Antibody Fv design against an immunity protein 35 domain

The target was an immunity protein 35 domain-containing protein from Betaproteobacteria, possibly a single domain of it.

Target sequence: MTLDLSAAKRLALEYLAEQQAQPGGVPCAIVDSRVVEDNEGWYFAYQSVEFLTTGDINASLVGNWPVFVSRDGLRVGPRRPDKLR

Starting Fv, numbered sequentially along each chain (H: for heavy, L: for light, no prefix for target residues): VH: DVQLQESGPSLVKPSQTLSLTCSVTGDSVTRNSWSWIRKFPGNRLEYMGYVDKGGRAHYNPSLKSRISITRDTSKNQYYLDLNSVTTEDTATYYCANNSGVYWGQGTLVTVSA VL: DIVLTQSPATLSVTPGNSVSLSCRASQSVEKLLHWYQQKSHESPRLLIKAASNLVSGIPSRFSGSGSGTDFTLSINSVETEDFGMYFCQQLLESPFTFGGGTKLEIK

Structure prediction before any mutation:
Amino acid sequence: MTLDLSAAKRLALEYLAEQQAQPGGVPCAIVDSRVVEDNEGWYFAYQSVEFLTTGDINASLVGNWPVFVSRDGLRVGPRRPDKLR
Amino acid sequence: DVQLQESGPSLVKPSQTLSLTCSVTGDSVTRNSWSWIRKFPGNRLEYMGYVDKGGRAHYNPSLKSRISITRDTSKNQYYLDLNSVTTEDTATYYCANNSGVYWGQGTLVTVSA
Amino acid sequence: DIVLTQSPATLSVTPGNSVSLSCRASQSVEKLLHWYQQKSHESPRLLIKAASNLVSGIPSRFSGSGSGTDFTLSINSVETEDFGMYFCQQLLESPFTFGGGTKLEIK
Repeated sequence: MTLDLSAAKRLALEYLAEQQAQPGGVPCAIVDSRVVEDNEGWYFAYQSVEFLTTGDINASLVGNWPVFVSRDGLRVGPRRPDKLR
Repeated sequence: DVQLQESGPSLVKPSQTLSLTCSVTGDSVTRNSWSWIRKFPGNRLEYMGYVDKGGRAHYNPSLKSRISITRDTSKNQYYLDLNSVTTEDTATYYCANNSGVYWGQGTLVTVSA
Repeated sequence: DIVLTQSPATLSVTPGNSVSLSCRASQSVEKLLHWYQQKSHESPRLLIKAASNLVSGIPSRFSGSGSGTDFTLSINSVETEDFGMYFCQQLLESPFTFGGGTKLEIK
């Protein structure tokens, strides 16, 4: 089974929701203009909702890898895109 | 409530280091991110860099290894050092918080032989 | 670096008329675009945060709109105190670049 972008994004959002439910988690959103795709799947860059709505750099996440979603949806989690190496 | 004030020399010779101080009152220098911005003759603004809440500096790549931004928590100040200046570094220099709500009054620095 | 292009470079207007100022980004900045006013011999003054959020204390004749790459600052019924320079700044990616500015002047 091969996902489309919308389905992959839903999996990435589920992953982020699980992470933000942890102690110290903050609401996050995908930066749609920075989504990268390669042969293996999609890389969803994300940022805190507070930063994306206010521009307050103090709310900016630093060092967070994109959420990778494989084309079959079986691998979801942080991963550095090859193009950004 | 928050106030920023630039201080430093108004005249610097080419090849020297331009050093400026921003004094912050009404907020702790450790509770915010603080920027340096300059305005060239002709009304062009350039974002130079900032120091974040953890004390790490982030620089405009165009200024590369010439720029240093540091802070002193005991004095509630942060600093700009710009090495190897040329006449093209002549500008009005501003300190500001990163949100852009608070700005210093600006200080004109002229680089001239 | 994200390049912000402001147009027009100069806008002449009779007080009482309305104007719109454009800021276009070389790549999407989402909604993370601020608008500033700068009058002669003054520091920049933040007008609009994050494309459309009017800063407390700024007159309601100022408004902002847009997202992605195309942004507009609107001033309804320009007043004499509004003349000066206007700058946009993106805050999505460091360096947080500024546009080249629009000069608003009396016609």

All structures and binding effects described here were predicted by computation, and none was measured.

The first mutant, H:N32F/L:A50W, was predicted to impair binding severely relative to the starting design, which served as the reference. H:N32 had hydrogen-bonded to N58, and L:A50 had only grazed T53. The mutant could not be placed reliably on the target. Phenylalanine cannot supply that hydrogen bond, and tryptophan may have been too large for the alanine's space, so either could have been responsible.

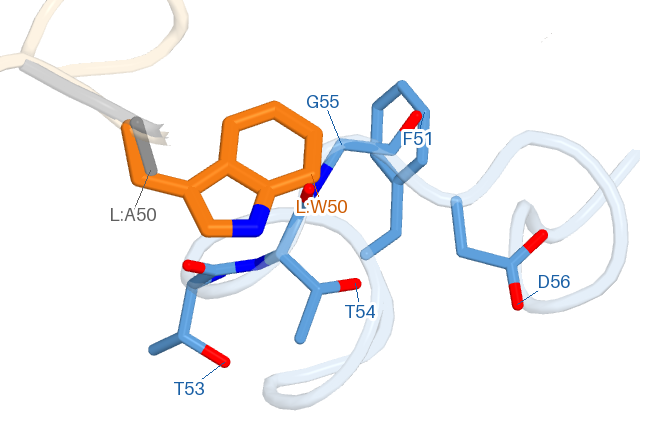
L:A50W overlaid on the reference pose near F51, T53, T54, G55 and D56, with the old side chain gray, the new one orange and target residues blue. In every panel, a dashed line is a polar contact in that particular model; a bond that most other predictions lack is treated as absent in the text.

For H:R31L/H:N98M, the predicted effect was negative. In the reference, H:R31 brushed N58 and H:N98 rested against I57. Methionine might seem a natural partner for isoleucine, but no dependable binding arrangement emerged. Making these polar positions hydrophobic together apparently did not suit this patch.

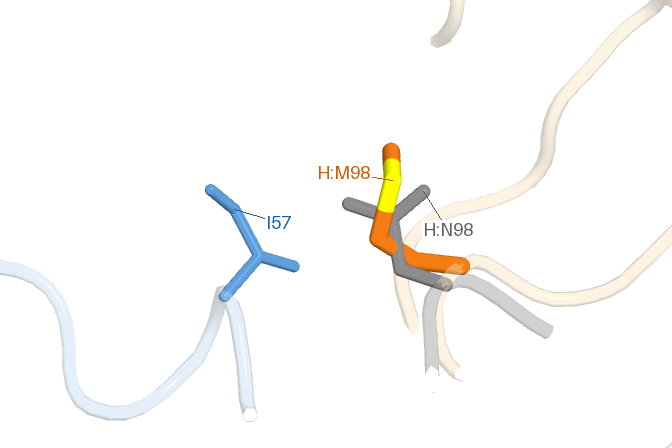
H:N98M beside target residue I57.

L:L92D alone had a strongly negative predicted effect. The leucine had made glancing contact with R34, F51 and L52. Aspartate could in principle pair with R34, but the modelled complex was too uncertain to show it. The cost of putting a charge beside the hydrophobic F51 and L52 probably outweighed any attraction.

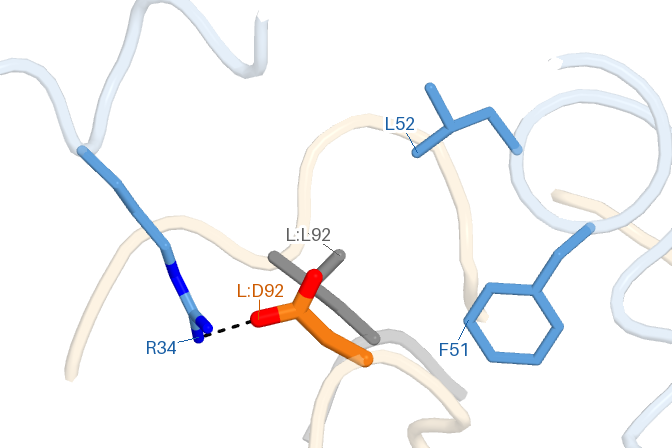
L:L92D with target residues R34, F51 and L52.

L:L32R was predicted to impair binding greatly. L:L32 had nestled against F51 and L52 on a target helix, and with arginine there the Fv found no convincing position. A long, charged side chain was probably a poor replacement for a compact hydrophobic one on this nonpolar surface.

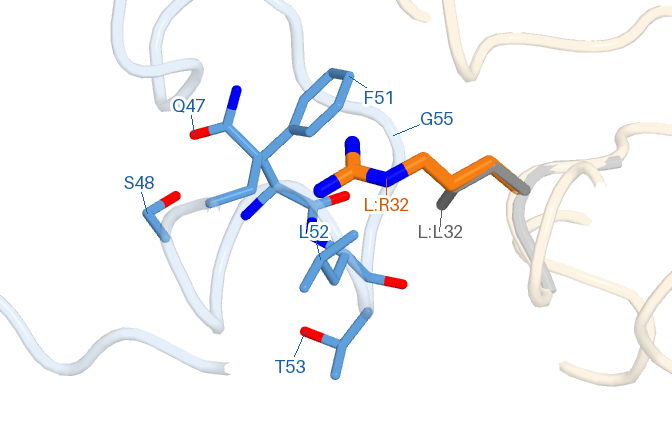
L:L32R superimposed on the reference pose, among Q47, S48, F51, L52, T53 and G55.

With L:L91Y, the predicted effect was sharply negative. The leucine had only skimmed F51 and G55, and the tyrosine's contacts could not be established. Light contact need not mean spare room, and the larger, rigid ring may have crowded the target.

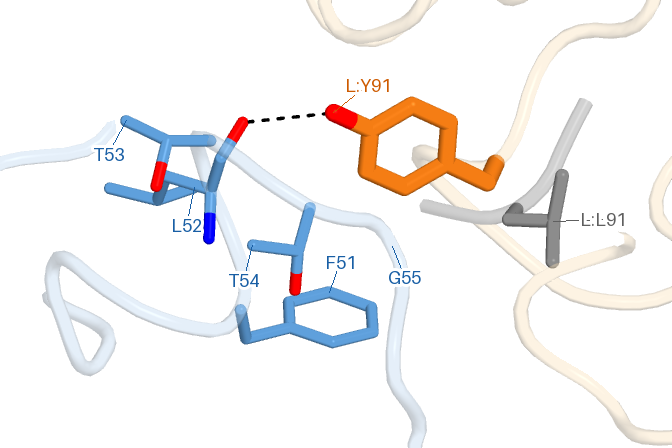
L:L91Y near target residues F51 through G55.

Combining mutations in both chains as H:K53R/L:L32F was predicted to impair binding badly. H:K53 had lain against N58, and L:L32 against F51 and L52. Although the mutations preserved charge and hydrophobicity respectively, they gave no trustworthy complex. That suggested a problem of size or shape, without identifying which site had it.

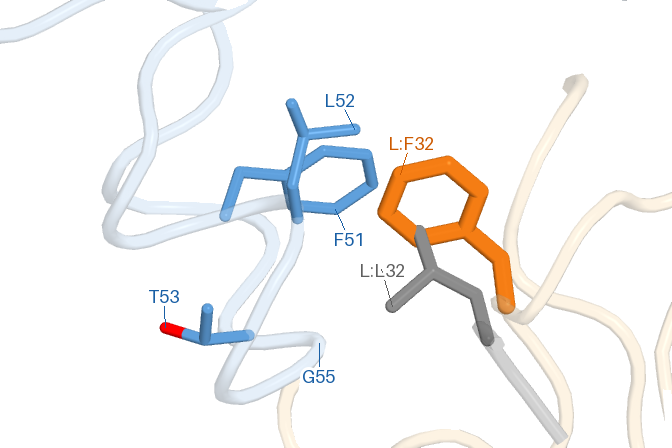
L:L32F with target residues F51, L52, T53 and G55.

The predicted effect of H:T30S was roughly neutral. Neither threonine nor serine touched the target consistently. Nearby, the hydrogen bond from the H:S33 backbone to N58 disappeared at little apparent cost. The mutation was not kept.

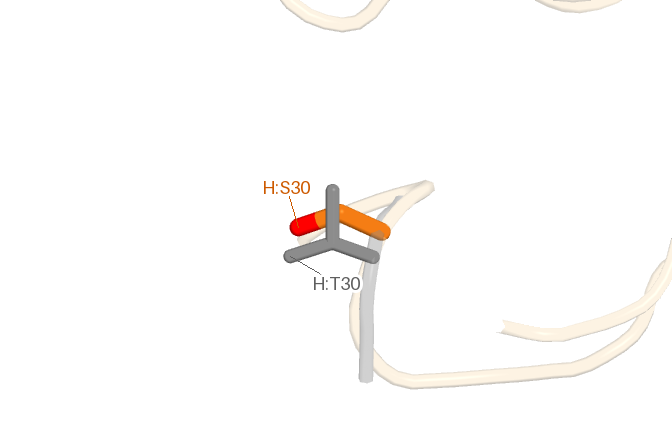
H:T30S, with no target residue close enough to be drawn.

L:A50H/L:E93V was predicted to impair binding substantially. L:E93 had formed a salt bridge with R34, which valine cannot do, while histidine added bulk where L:A50 had just reached T53. The mutant's placement was unresolved. Losing the charge pair was a plausible cause, though crowding could also have contributed.

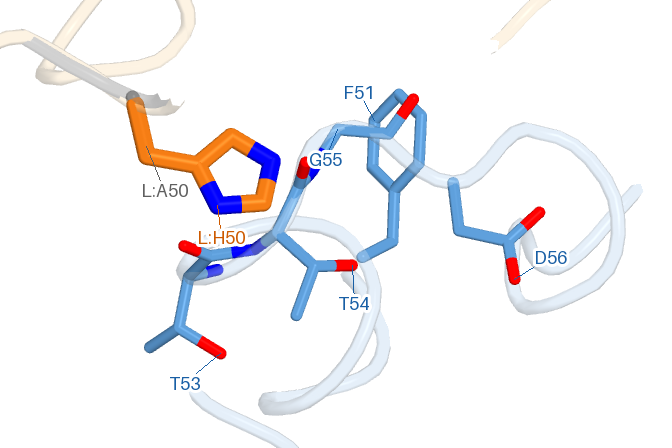
L:A50H overlaid on the reference pose, near F51, T53, T54, G55 and D56.

A negative effect was predicted for H:N32D/L:E93K. It altered both the hydrogen-bond partner of N58 and the salt-bridge partner of R34, and left no reliable contacts to inspect. Lysine would be expected to repel R34, and aspartate lacks the donor group of asparagine, but their shares could not be separated.

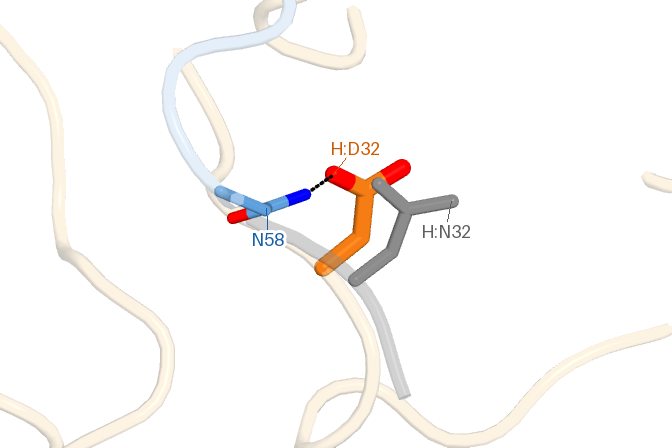
H:N32D beside target residue N58.

H:Y50N/L:E30F had a large negative predicted effect. H:Y50 had leaned on I57, while L:E30 had lain against V31 and hydrogen-bonded to the backbone and side chain of S33. No clear binding mode remained. Asparagine offers I57 less surface and phenylalanine cannot accept those hydrogen bonds, so both sites may have suffered.

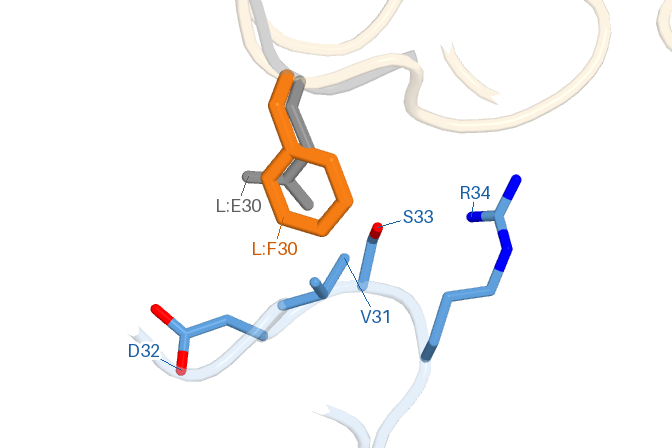
L:E30F superimposed on the reference pose, with V31, D32, S33 and R34.

H:S33R was predicted to improve binding, and this mutant became the reference. Serine had hydrogen-bonded to N58 through its backbone and side chain. Arginine instead bonded to the backbone of I57 and S60 and to the S60 side chain. Its length and hydrogen-bond donors probably let it reach oxygens that serine could not. Elsewhere, H:Y50 lost contact with I57, but L:H34 settled against G55 and L:N53 gained a hydrogen bond to the T53 backbone, suggesting a small shift of the whole Fv.

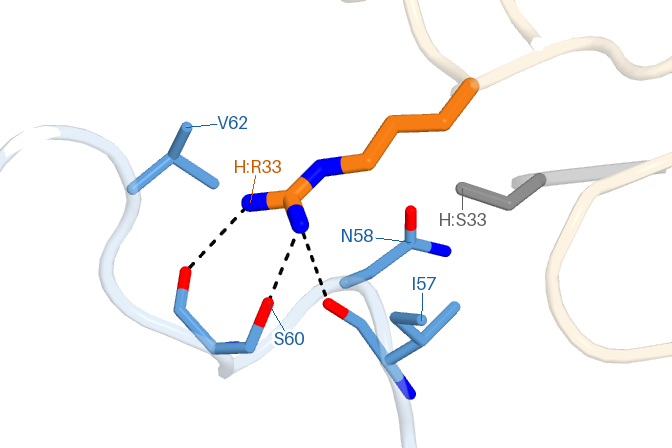
H:S33R with target residues I57, N58, S60 and V62.

On this background, L:E30Y was predicted to impair binding severely. The glutamate had still touched V31 and hydrogen-bonded to S33, whereas the mutant could not be positioned with any certainty. This isolated a cost that the earlier phenylalanine had only suggested. The S33 backbone and hydroxyl seemed to favor a carboxylate over an aromatic ring, even one bearing a polar tip.

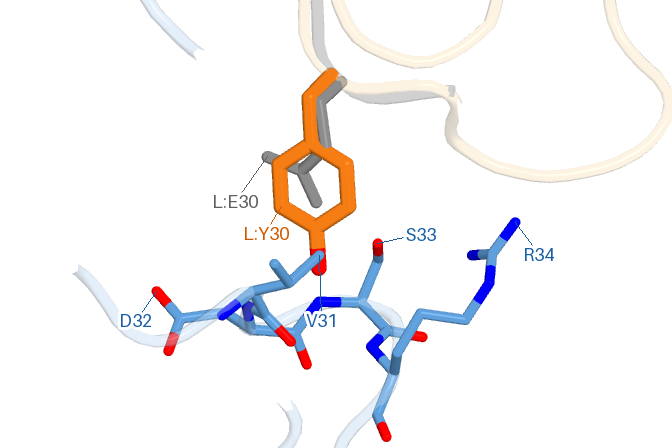
L:E30Y overlaid on the reference pose, with V31, D32, S33 and R34.

For H:S99N/L:L32K, the predicted effect was strongly negative. H:S99 had been in marginal contact with I57, and L:L32 had covered F51 and L52. The mutant yielded no credible complex. Lysine may have introduced the same mismatch as arginine at L:32, though a contribution from H:S99N could not be excluded.

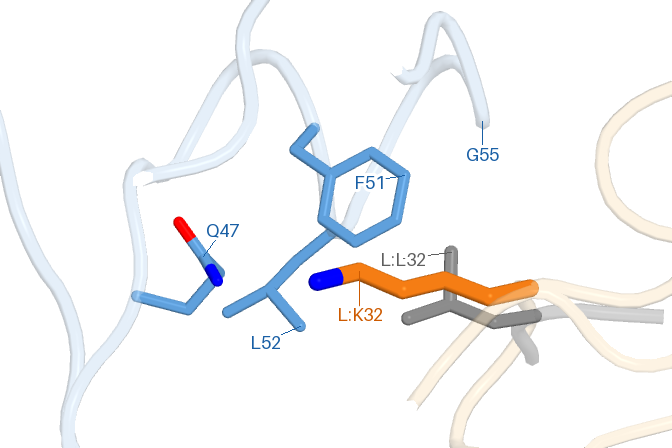
L:L32K superimposed on the reference pose, near Q47, F51, L52 and G55.

H:N98S/H:G100S was predicted to improve binding greatly, and both mutations joined H:S33R in the reference. H:N98 had simply rested on I57. Serine kept that contact, also touched N58, hydrogen-bonded to D56 and formed a main-chain hydrogen bond with the I57 backbone. Meanwhile, H:R33, H:Y47 and H:Y50 closed around I57. The smaller side chain probably let the heavy chain approach more closely. H:100 made no consistent contact as either glycine or serine, but it may have shaped the loop, so the gain belonged to the pair.

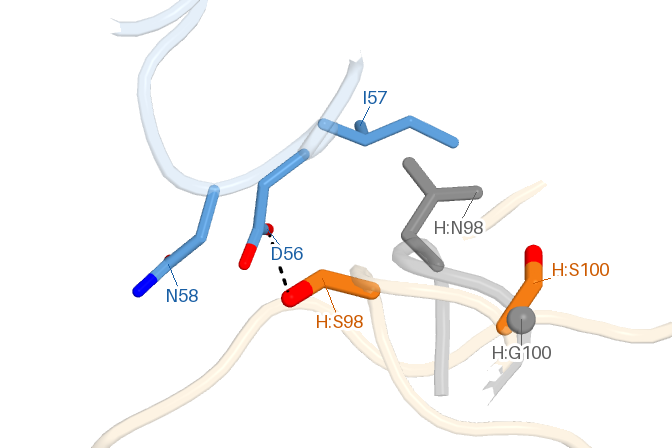
H:N98S/H:G100S near D56, I57 and N58, with the earlier binder overlaid on the mutant's pose.

H:R33Y/L:S28N was predicted to impair binding and was not retained. Tyrosine stayed against I57 and N58 but lost the arginine's hydrogen bonds to the I57 and S60 backbone. L:N28 preserved the serine's main-chain bond to R34 and added contact with target S33. Hydrogen bonds from L:Q27 to R34 and from L:H34 to the G55 backbone also vanished. Packing alone seemed insufficient at H:33, although the light-chain mutation may have shared the blame.

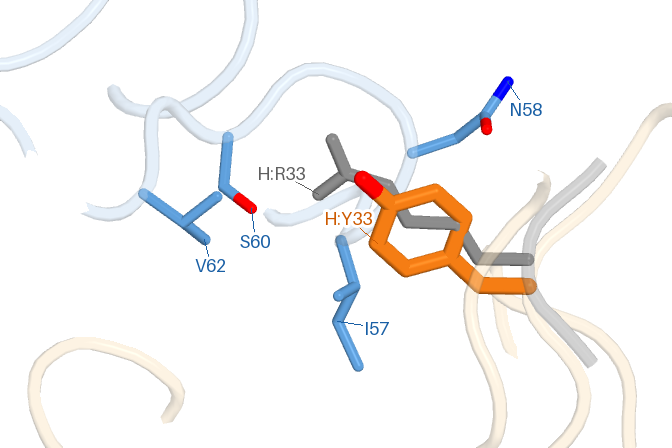
H:R33Y with target residues I57, N58, S60 and V62.

With H:K53R/H:G54D, the predicted effect was positive, and both mutations were kept. Lysine had only grazed N58 in the reference, whereas arginine hydrogen-bonded to its backbone and side chain. The backbones of H:R31 and H:R33 also gained bonds to N58. H:54 had no persistent contact before or after, so arginine was the likelier contributor, though an indirect role for aspartate remained possible. The result also pointed toward L:L32F as the problem in H:K53R/L:L32F, with the caveat that the backgrounds differed.

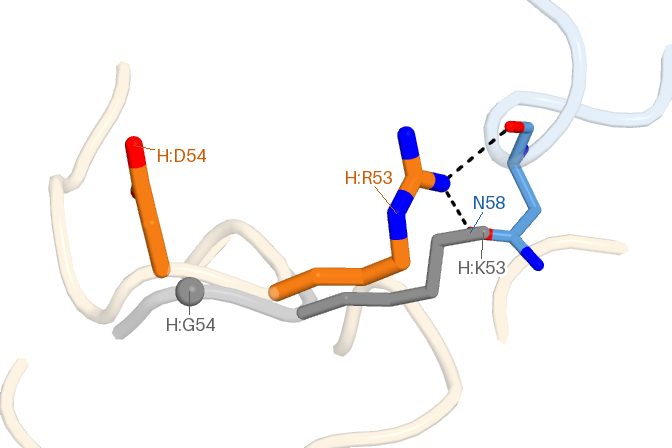
H:K53R/H:G54D beside target residue N58.

The best design overall therefore carried H:S33R/H:K53R/H:G54D/H:N98S/H:G100S with an unchanged light chain. Its interface was modelled with confidence, and it was predicted to bind far better than the starting Fv.

Final sequences: VH: DVQLQESGPSLVKPSQTLSLTCSVTGDSVTRNRWSWIRKFPGNRLEYMGYVDRDGRAHYNPSLKSRISITRDTSKNQYYLDLNSVTTEDTATYYCANSSSVYWGQGTLVTVSA VL: DIVLTQSPATLSVTPGNSVSLSCRASQSVEKLLHWYQQKSHESPRLLIKAASNLVSGIPSRFSGSGSGTDFTLSINSVETEDFGMYFCQQLLESPFTFGGGTKLEIK

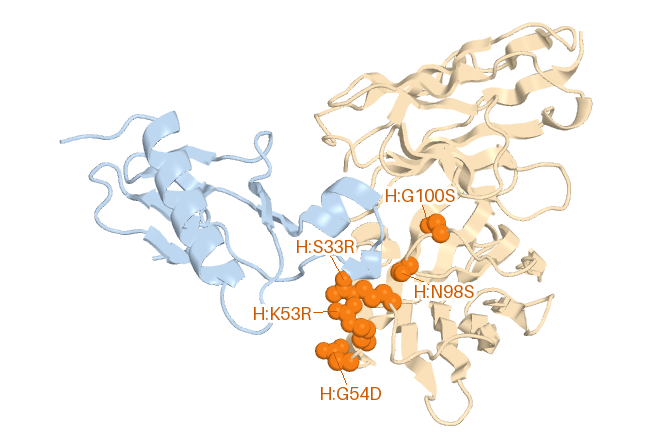
The whole final complex, with the target pale blue, the binder pale orange and side chains that differ from the start shown as orange spheres.

The predictions favored a heavy chain that surrounded I57 with nonpolar surface while hydrogen-bonding to the target around it. H:Y47 and H:Y50 supplied that surface together with L:L91 and L:F96. Long hydrogen-bond donors suited H:33 and H:53, where arginines reached I57, N58 and S60 between them. A small polar residue suited H:98, next to D56 and the I57 backbone. H:S98 was assessed only alongside H:S100, and H:R53 helped only in a design with H:D54, so these pairs are best kept together.

On the light chain, the predictions favored acidic residues at L:30 for S33 and at L:93 for R34, although the latter was changed only in double mutants. They also favored leucine at L:32 against F51 and L52, and at L:91 and L:92. They argued against charge at L:32 or L:92 and aromatic rings at L:30 or L:91. More tentatively, since the evidence came from paired mutations, they disfavored extra bulk at L:32 or L:50 and tyrosine in place of H:R33.